# Tuning a nanobody against a DUF1330 protein

The target is a DUF1330 domain-containing protein from the Terrabacteria group: MTIYALNLFDIADRDEYLAYSKRSPAEVGKHGGRVVALGQFNDSITGDIEPRKVLILVEWDSREAFDSYRDDPELADLHAHRENGSSSYIWHLFDRLDDLRPLLKIQ

The starting binder is a 123-residue nanobody: EVQLVESGGGLVKPGGSLRLSCAASGRPLSRFLMAWFRQAPGKEREFVSAITRGGSTNYADSVKGRFTISRDNAKNSLYLQMNSLRAEDTAVYYCAASYVDILSDWEDYYNYWGQGTLVTVSS

A model of the two together, with the target as the first chain:
């Protein structure tokens, strides 16, 4: 089942995050993912947590595709670049929906 | 891993038309945002056009209205229809593919590149 992985974070070390971002799209792609949105923080309208400055939304073919990327031992150095380059990291998974009917219980 | 091979370049008179093709092998084109870049002699490579997986397009201002990007995922191919060609369109044209499905001219987002096909627009 196709999923979205939400990434909200701050850039803590620009050079480390650049090293990550130069390699990660290809590795994400090899594992069955693709970046579908990028955002820069604009404003906080409501919320009970500190806003993060970067938004990246990744679409994955499945949960297993995401797990294979996250857990690939050959990517340990790449994941280290992400961890060293970022802070306050939120990483949430969502099932992709075609519309809101499942959540609103509408036929 | 995907390999990209461009074809369809050649010599054409100003005002003429050419259609470039890019054939992909190794992975389905449907997984990628696809783009064309070009490099004129003595210049840096520049963005021409991109098309998302969903079919949204963007064009450099210099080609907008004259060039049309398209894709045929069933044939694993990308196309560039170039109309009303001008001398300044003379360049090597490159096909590129990205796992970042966002219309961007930043070369760092493009993971795979073809070797290029030469287009010469001359009297």

The site spans a target helix and neighboring strands. The binder's CDR3 loop makes backbone hydrogen bonds from Y99 and D101 to target V35, while V100, I102, W106 and Y109 cover nearby hydrophobic surface. Binder R53 (CDR2) and R31 (CDR1) form salt bridges with target E59 and D61, respectively.

All structures and outcomes here are computed predictions, not measurements. Numbering runs sequentially along each chain, and each step starts from the best design so far.

## Step 1: R27→E + D101→V + D108→Y

With R27→E + D101→V + D108→Y, the target is predicted to find the binder a far looser partner. Beforehand, R27 in CDR1 grazes target G29 and K30, D108 grazes target K22, and D101 bonds to target V35. The variant cannot be placed reliably, so no single swap takes the blame.

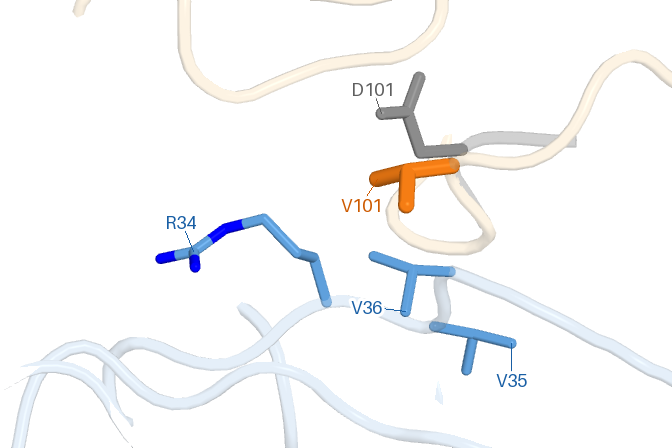
D101→V laid onto the earlier pose, with the old side chain gray, the new one orange, and target R34, V35 and V36 blue. The close-ups each come from a single predicted structure, whose polar contacts are dashed; the text follows the consensus of the predictions, so the two can differ.

## Step 2: R27→P + Y99→H + D108→Y

For R27→P + Y99→H + D108→Y, the predicted call is stronger binding. Y108 rests against target K22 and hydrogen-bonds to it, where aspartate hardly reached. H99 keeps tyrosine's contacts with target G29 and V35 and adds P25. Binder P27 makes no lasting contact, and R31 loses both its salt bridge and its proximity to the like-charged target R34. Credit cannot be divided, and all three swaps carry forward.

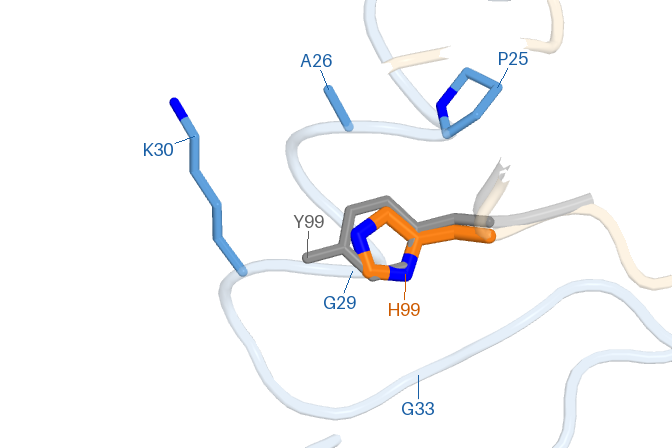
Y99→H beside target P25, A26, G29, K30 and G33.

## Step 3: Y109→I

The Y109→I mutant is expected to bind far more weakly than the best design so far. Y109 leans on target L38, and with isoleucine no dependable binding arrangement emerges. Hydrophobicity alone apparently cannot replace the ring's reach and shape.

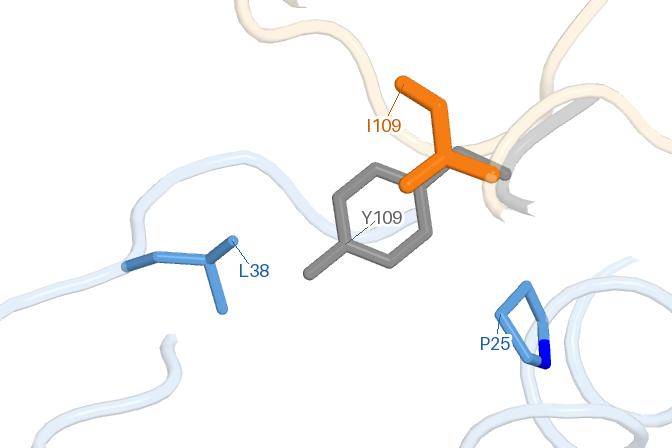
Y109→I beside target P25 and L38.

## Step 4: Y108→K + Y109→D + Y112→L

Y108→K + Y109→D + Y112→L is classed as sharply reducing predicted affinity. The complex becomes uncertain. Lysine could repel target K22, and aspartate would put a charge against the greasy target L38. Binder Y112 has no stable contact to lose.

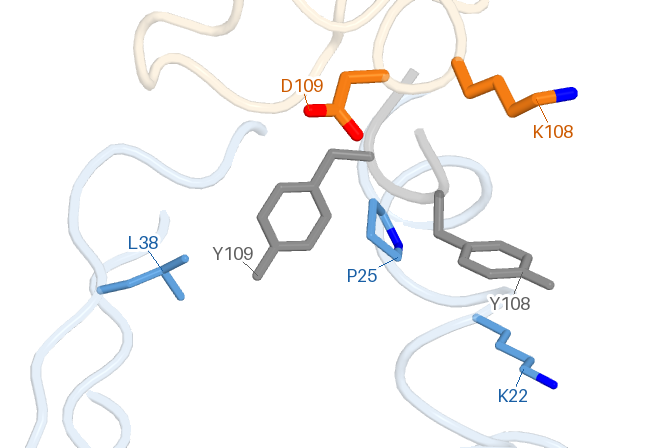
Y109→D and Y108→K near target K22, P25 and L38.

## Step 5: N111→V

N111→V is predicted to strengthen binding. Both side chains sit against A26 on the target helix, so the contact partner is unchanged. A small nonpolar valine plausibly suits alanine's methyl group better than a polar amide does. V111 joins the best design so far.

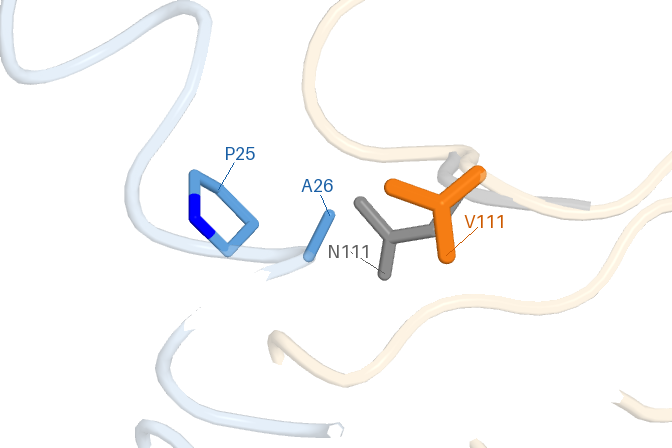
N111→V beside target P25 and A26.

## Step 6: I102→F + L103→T + V111→N

The computed affinity of I102→F + L103→T + V111→N falls far below the best design so far. F102 keeps target V36 and L38 but trades A37 for V35, while position 103 remains without a firm contact. H99 loses its backbone bond, and R53 stops resting on target R34. The larger ring may displace the loop, but N111, still against target A26, also undoes the previous gain.

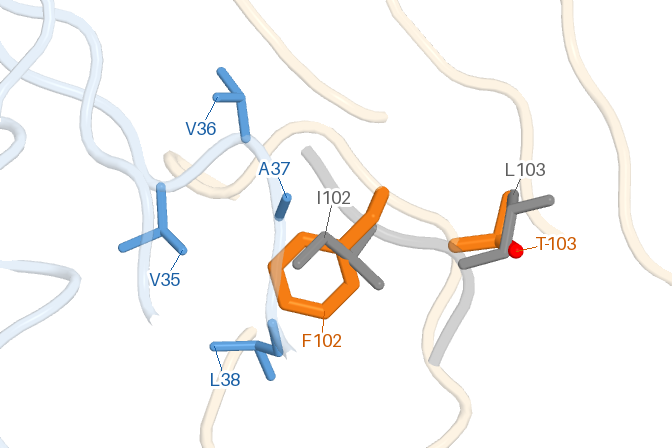
I102→F and L103→T near target V35 through L38.

## Step 7: R53→E + I102→L + Y108→N

Build in R53→E + I102→L + Y108→N, and the modelled grip is far looser. No trustworthy placement results. Glutamate would turn the salt bridge with target E59 into repulsion, leucine would reshape the fit against target V36 through L38, and asparagine offers target K22 less surface. Any could contribute.

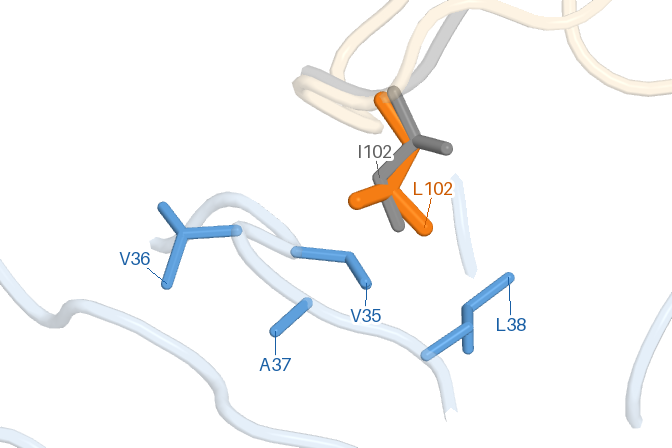
I102→L laid onto the earlier pose, beside target V35 through L38.

## Step 8: V100→G + D101→Q + V111→L

The prediction for V100→G + D101→Q + V111→L is much weaker binding. The new contacts cannot be resolved. Glycine removes the side chain that meets target P25 and V35, while the other swaps enlarge residues facing target V35 and A26.

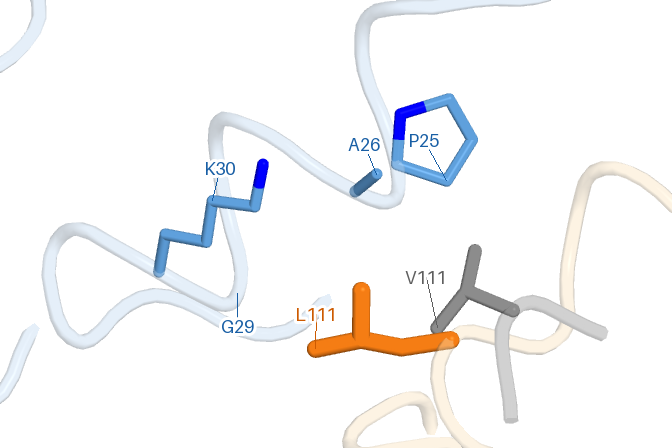
V111→L near target P25, A26, G29 and K30.

## Step 9: H99→G + D101→N + Y109→F

The H99→G + D101→N + Y109→F mutant is expected to bind far less tightly. It finds no convincing position on the target. Both residues that bond to target V35 change, and Y109, which by now touches target P25 as well as L38, loses its hydroxyl. Their effects cannot be separated.

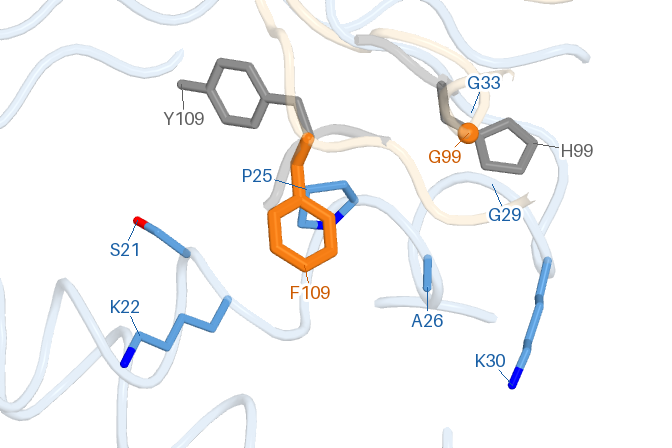
Y109→F and H99→G laid onto the earlier pose, near target residues including K22, P25 and G29.

## Step 10: D101→T

D101→T is classed as lowering predicted affinity. Threonine keeps the backbone pairing with target V35 and adds a hydrogen bond to that backbone. However, R53 loses its hold on target R34 and E59, and I102 leaves target V36. The local gain seems outweighed by losses elsewhere.

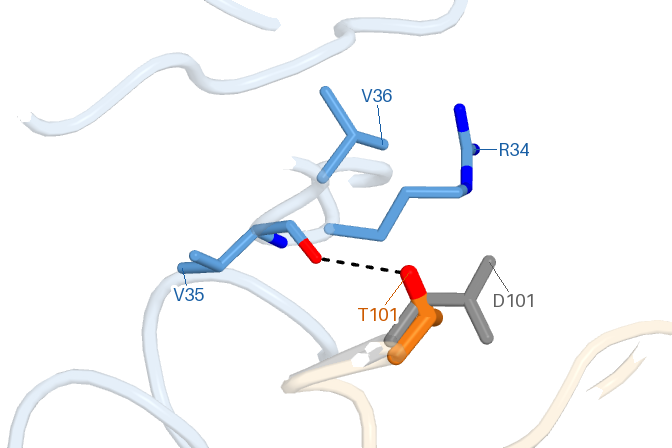
D101→T beside target R34, V35 and V36.

## Step 11: I102→V

I102→V is predicted to leave binding about unchanged. The shorter side chain keeps target A37 and L38 but loses V36, while binder V111 picks up target P25. Valine branches like isoleucine, which may explain the tolerance. The best design so far retains I102.

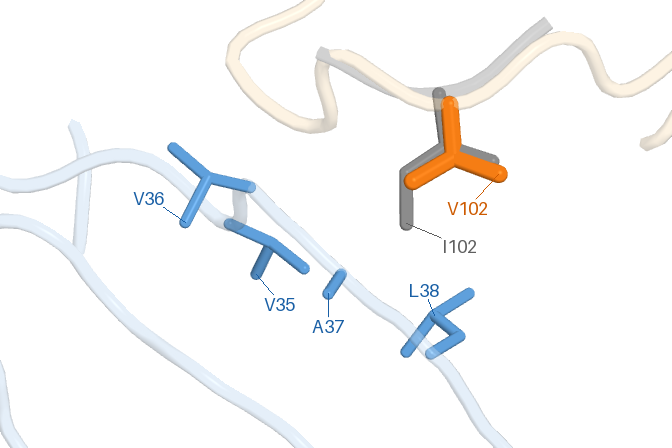
I102→V beside target V35 through L38.

## Step 12: V100→L

In silico, affinity drops steeply with V100→L. Valine nestles against target P25 and V35, whereas the leucine variant has no reliable fit. The space may be too snug for a longer, differently branched side chain.

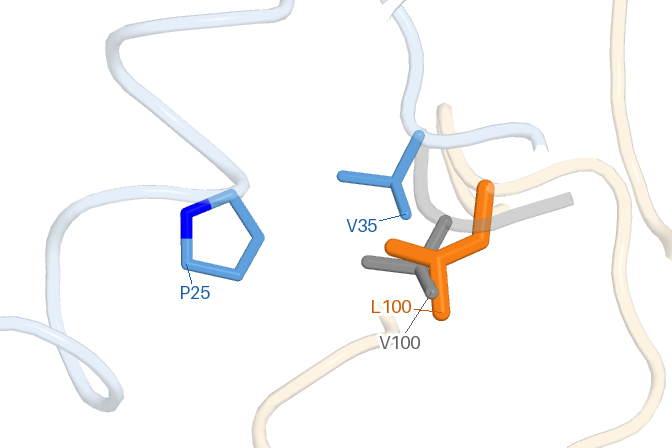
V100→L beside target P25 and V35.

## Step 13: D101→G

If D101→G goes in, the binder is predicted to be a far looser partner. Glycine still bonds to the target V35 backbone, but H99 no longer does, and R53 loses its packing with target R34 and its bridge to E59. Aspartate may help hold the loops in their binding shape.

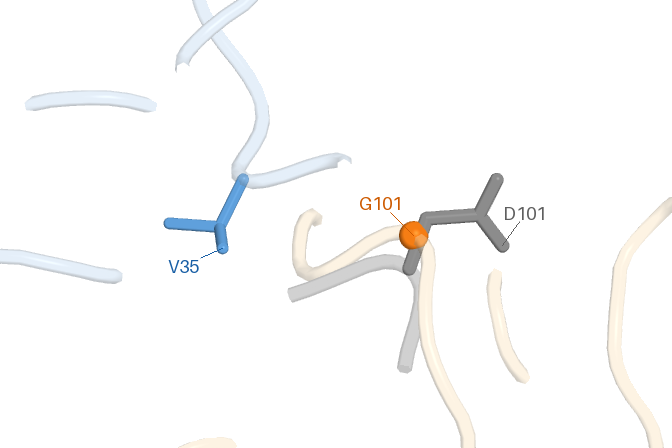
D101→G beside target V35.

## Step 14: V111→Y

For V111→Y, the predicted call is greatly reduced binding. Tyrosine keeps target A26 and reaches K30, touching it and forming a hydrogen bond. These contacts do not explain the loss, though the ring may be too bulky beside the helix.

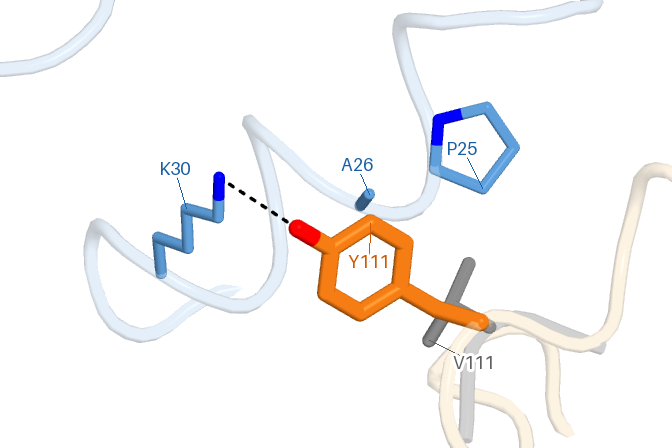
V111→Y beside target P25, A26 and K30.

## Step 15: R53→K + D101→E + Y108→W

The R53→K + D101→E + Y108→W mutant is expected to bind far more weakly. Each swap looks conservative, yet K53 lets go of target R34 and E59, and H99 loses its backbone bond. E101 keeps target V35 and gains R34, W108 stays on target K22, and V111 gains target P25, apparently without compensating.

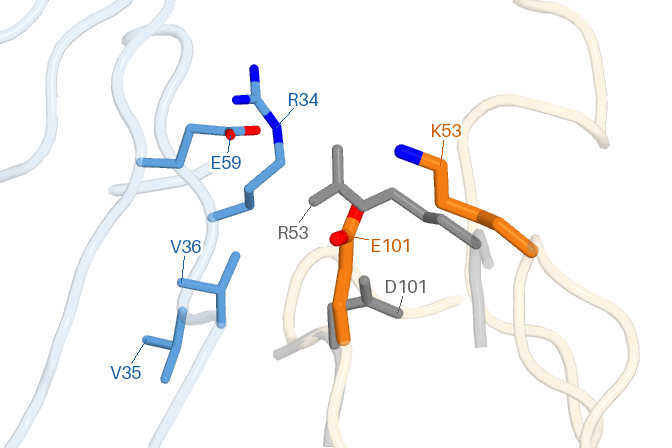
D101→E and R53→K near target R34, V35, V36 and E59.

## Step 16: H99→D

H99→D is classed as strongly reducing computed affinity. Aspartate keeps both the contact with target G29 and the backbone bond to V35, so the contacts offer no explanation. A ring, as in histidine or tyrosine, may cover the glycine better than a small charged group.

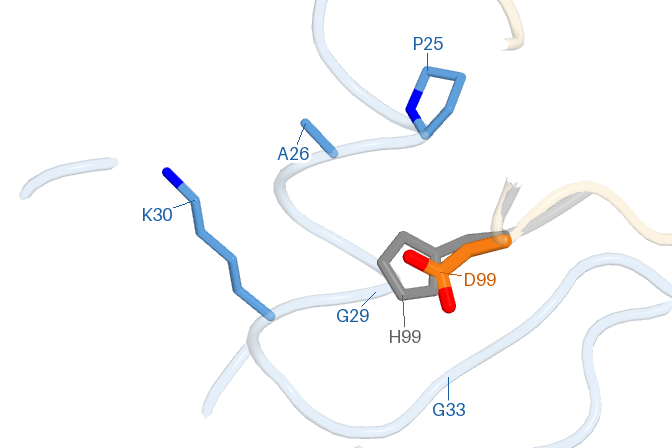
H99→D beside target P25, A26, G29, K30 and G33.

## Step 17: Y109→Q

Y109→Q is predicted to weaken binding greatly. Tyrosine covers target P25 and L38, but glutamine only skims L38, and R53 stops resting on target R34. Together with the isoleucine result, this suggests the patch needs a broad aromatic face.

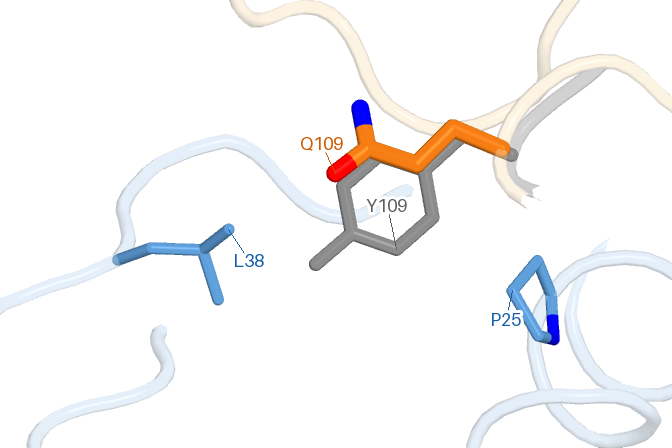
Y109→Q beside target P25 and L38.

## Step 18: D101→N + I102→F + E107→Q

The modelled affinity of D101→N + I102→F + E107→Q falls far short of the best design so far. No credible complex forms. E107 has no regular target contact, so the swaps facing target V35 through L38 are likelier causes, though none is isolated.

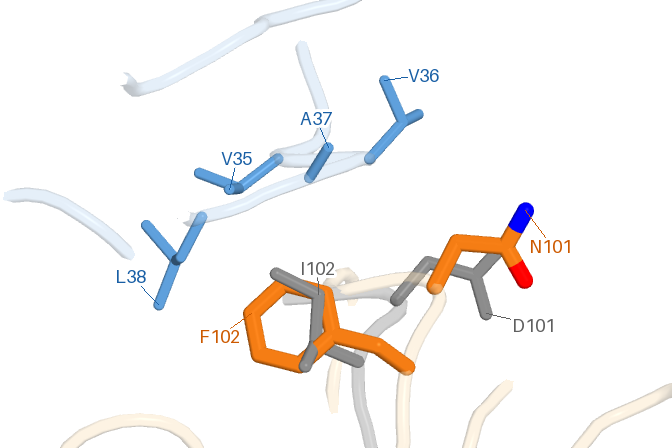
I102→F and D101→N beside target V35 through L38.

## The resulting design: R27→P + Y99→H + D108→Y + N111→V

The overall best combines steps 2 and 5: EVQLVESGGGLVKPGGSLRLSCAASGPPLSRFLMAWFRQAPGKEREFVSAITRGGSTNYADSVKGRFTISRDNAKNSLYLQMNSLRAEDTAVYYCAASHVDILSDWEYYYVYWGQGTLVTVSS

It is predicted to bind far better than the starting nanobody, with a confidently modelled interface. Y108 still lies against target K22, although the hydrogen bond from step 2 does not persist.

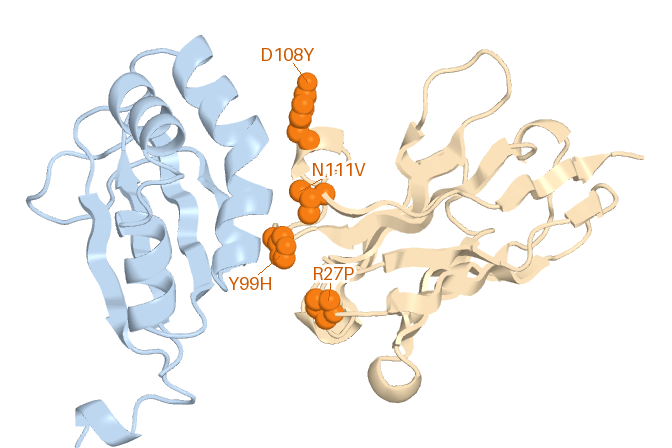
The final complex, with the target pale blue, the binder pale orange and side chains that differ from the start as orange spheres.

## What this target wants

The predictions favor a CDR3 that pairs its backbone with target V35 through binder positions 99 and 101. Histidine serves at 99, and aspartate beats threonine and glycine at 101, even though its contact is through the backbone.

Around that anchor, they favor closely sized hydrophobic side chains: valine at 100, isoleucine or valine at 102, and valine at 111 against target A26. Aromatics extend the interface, with Y109 on target P25 and L38, Y108 on K22, and W106 on L18 and S21. Binder R53 supplies the salt bridge to target E59. Support is thinner for R53 and Y108, which never change alone, and W106 is untested.

The predictions argue against extra bulk at 100 or 111, aspartate at 99, and losing the ring at 109. They also caution against chasing hydrogen bonds: T101 and Y111 both add one, and both lower predicted affinity.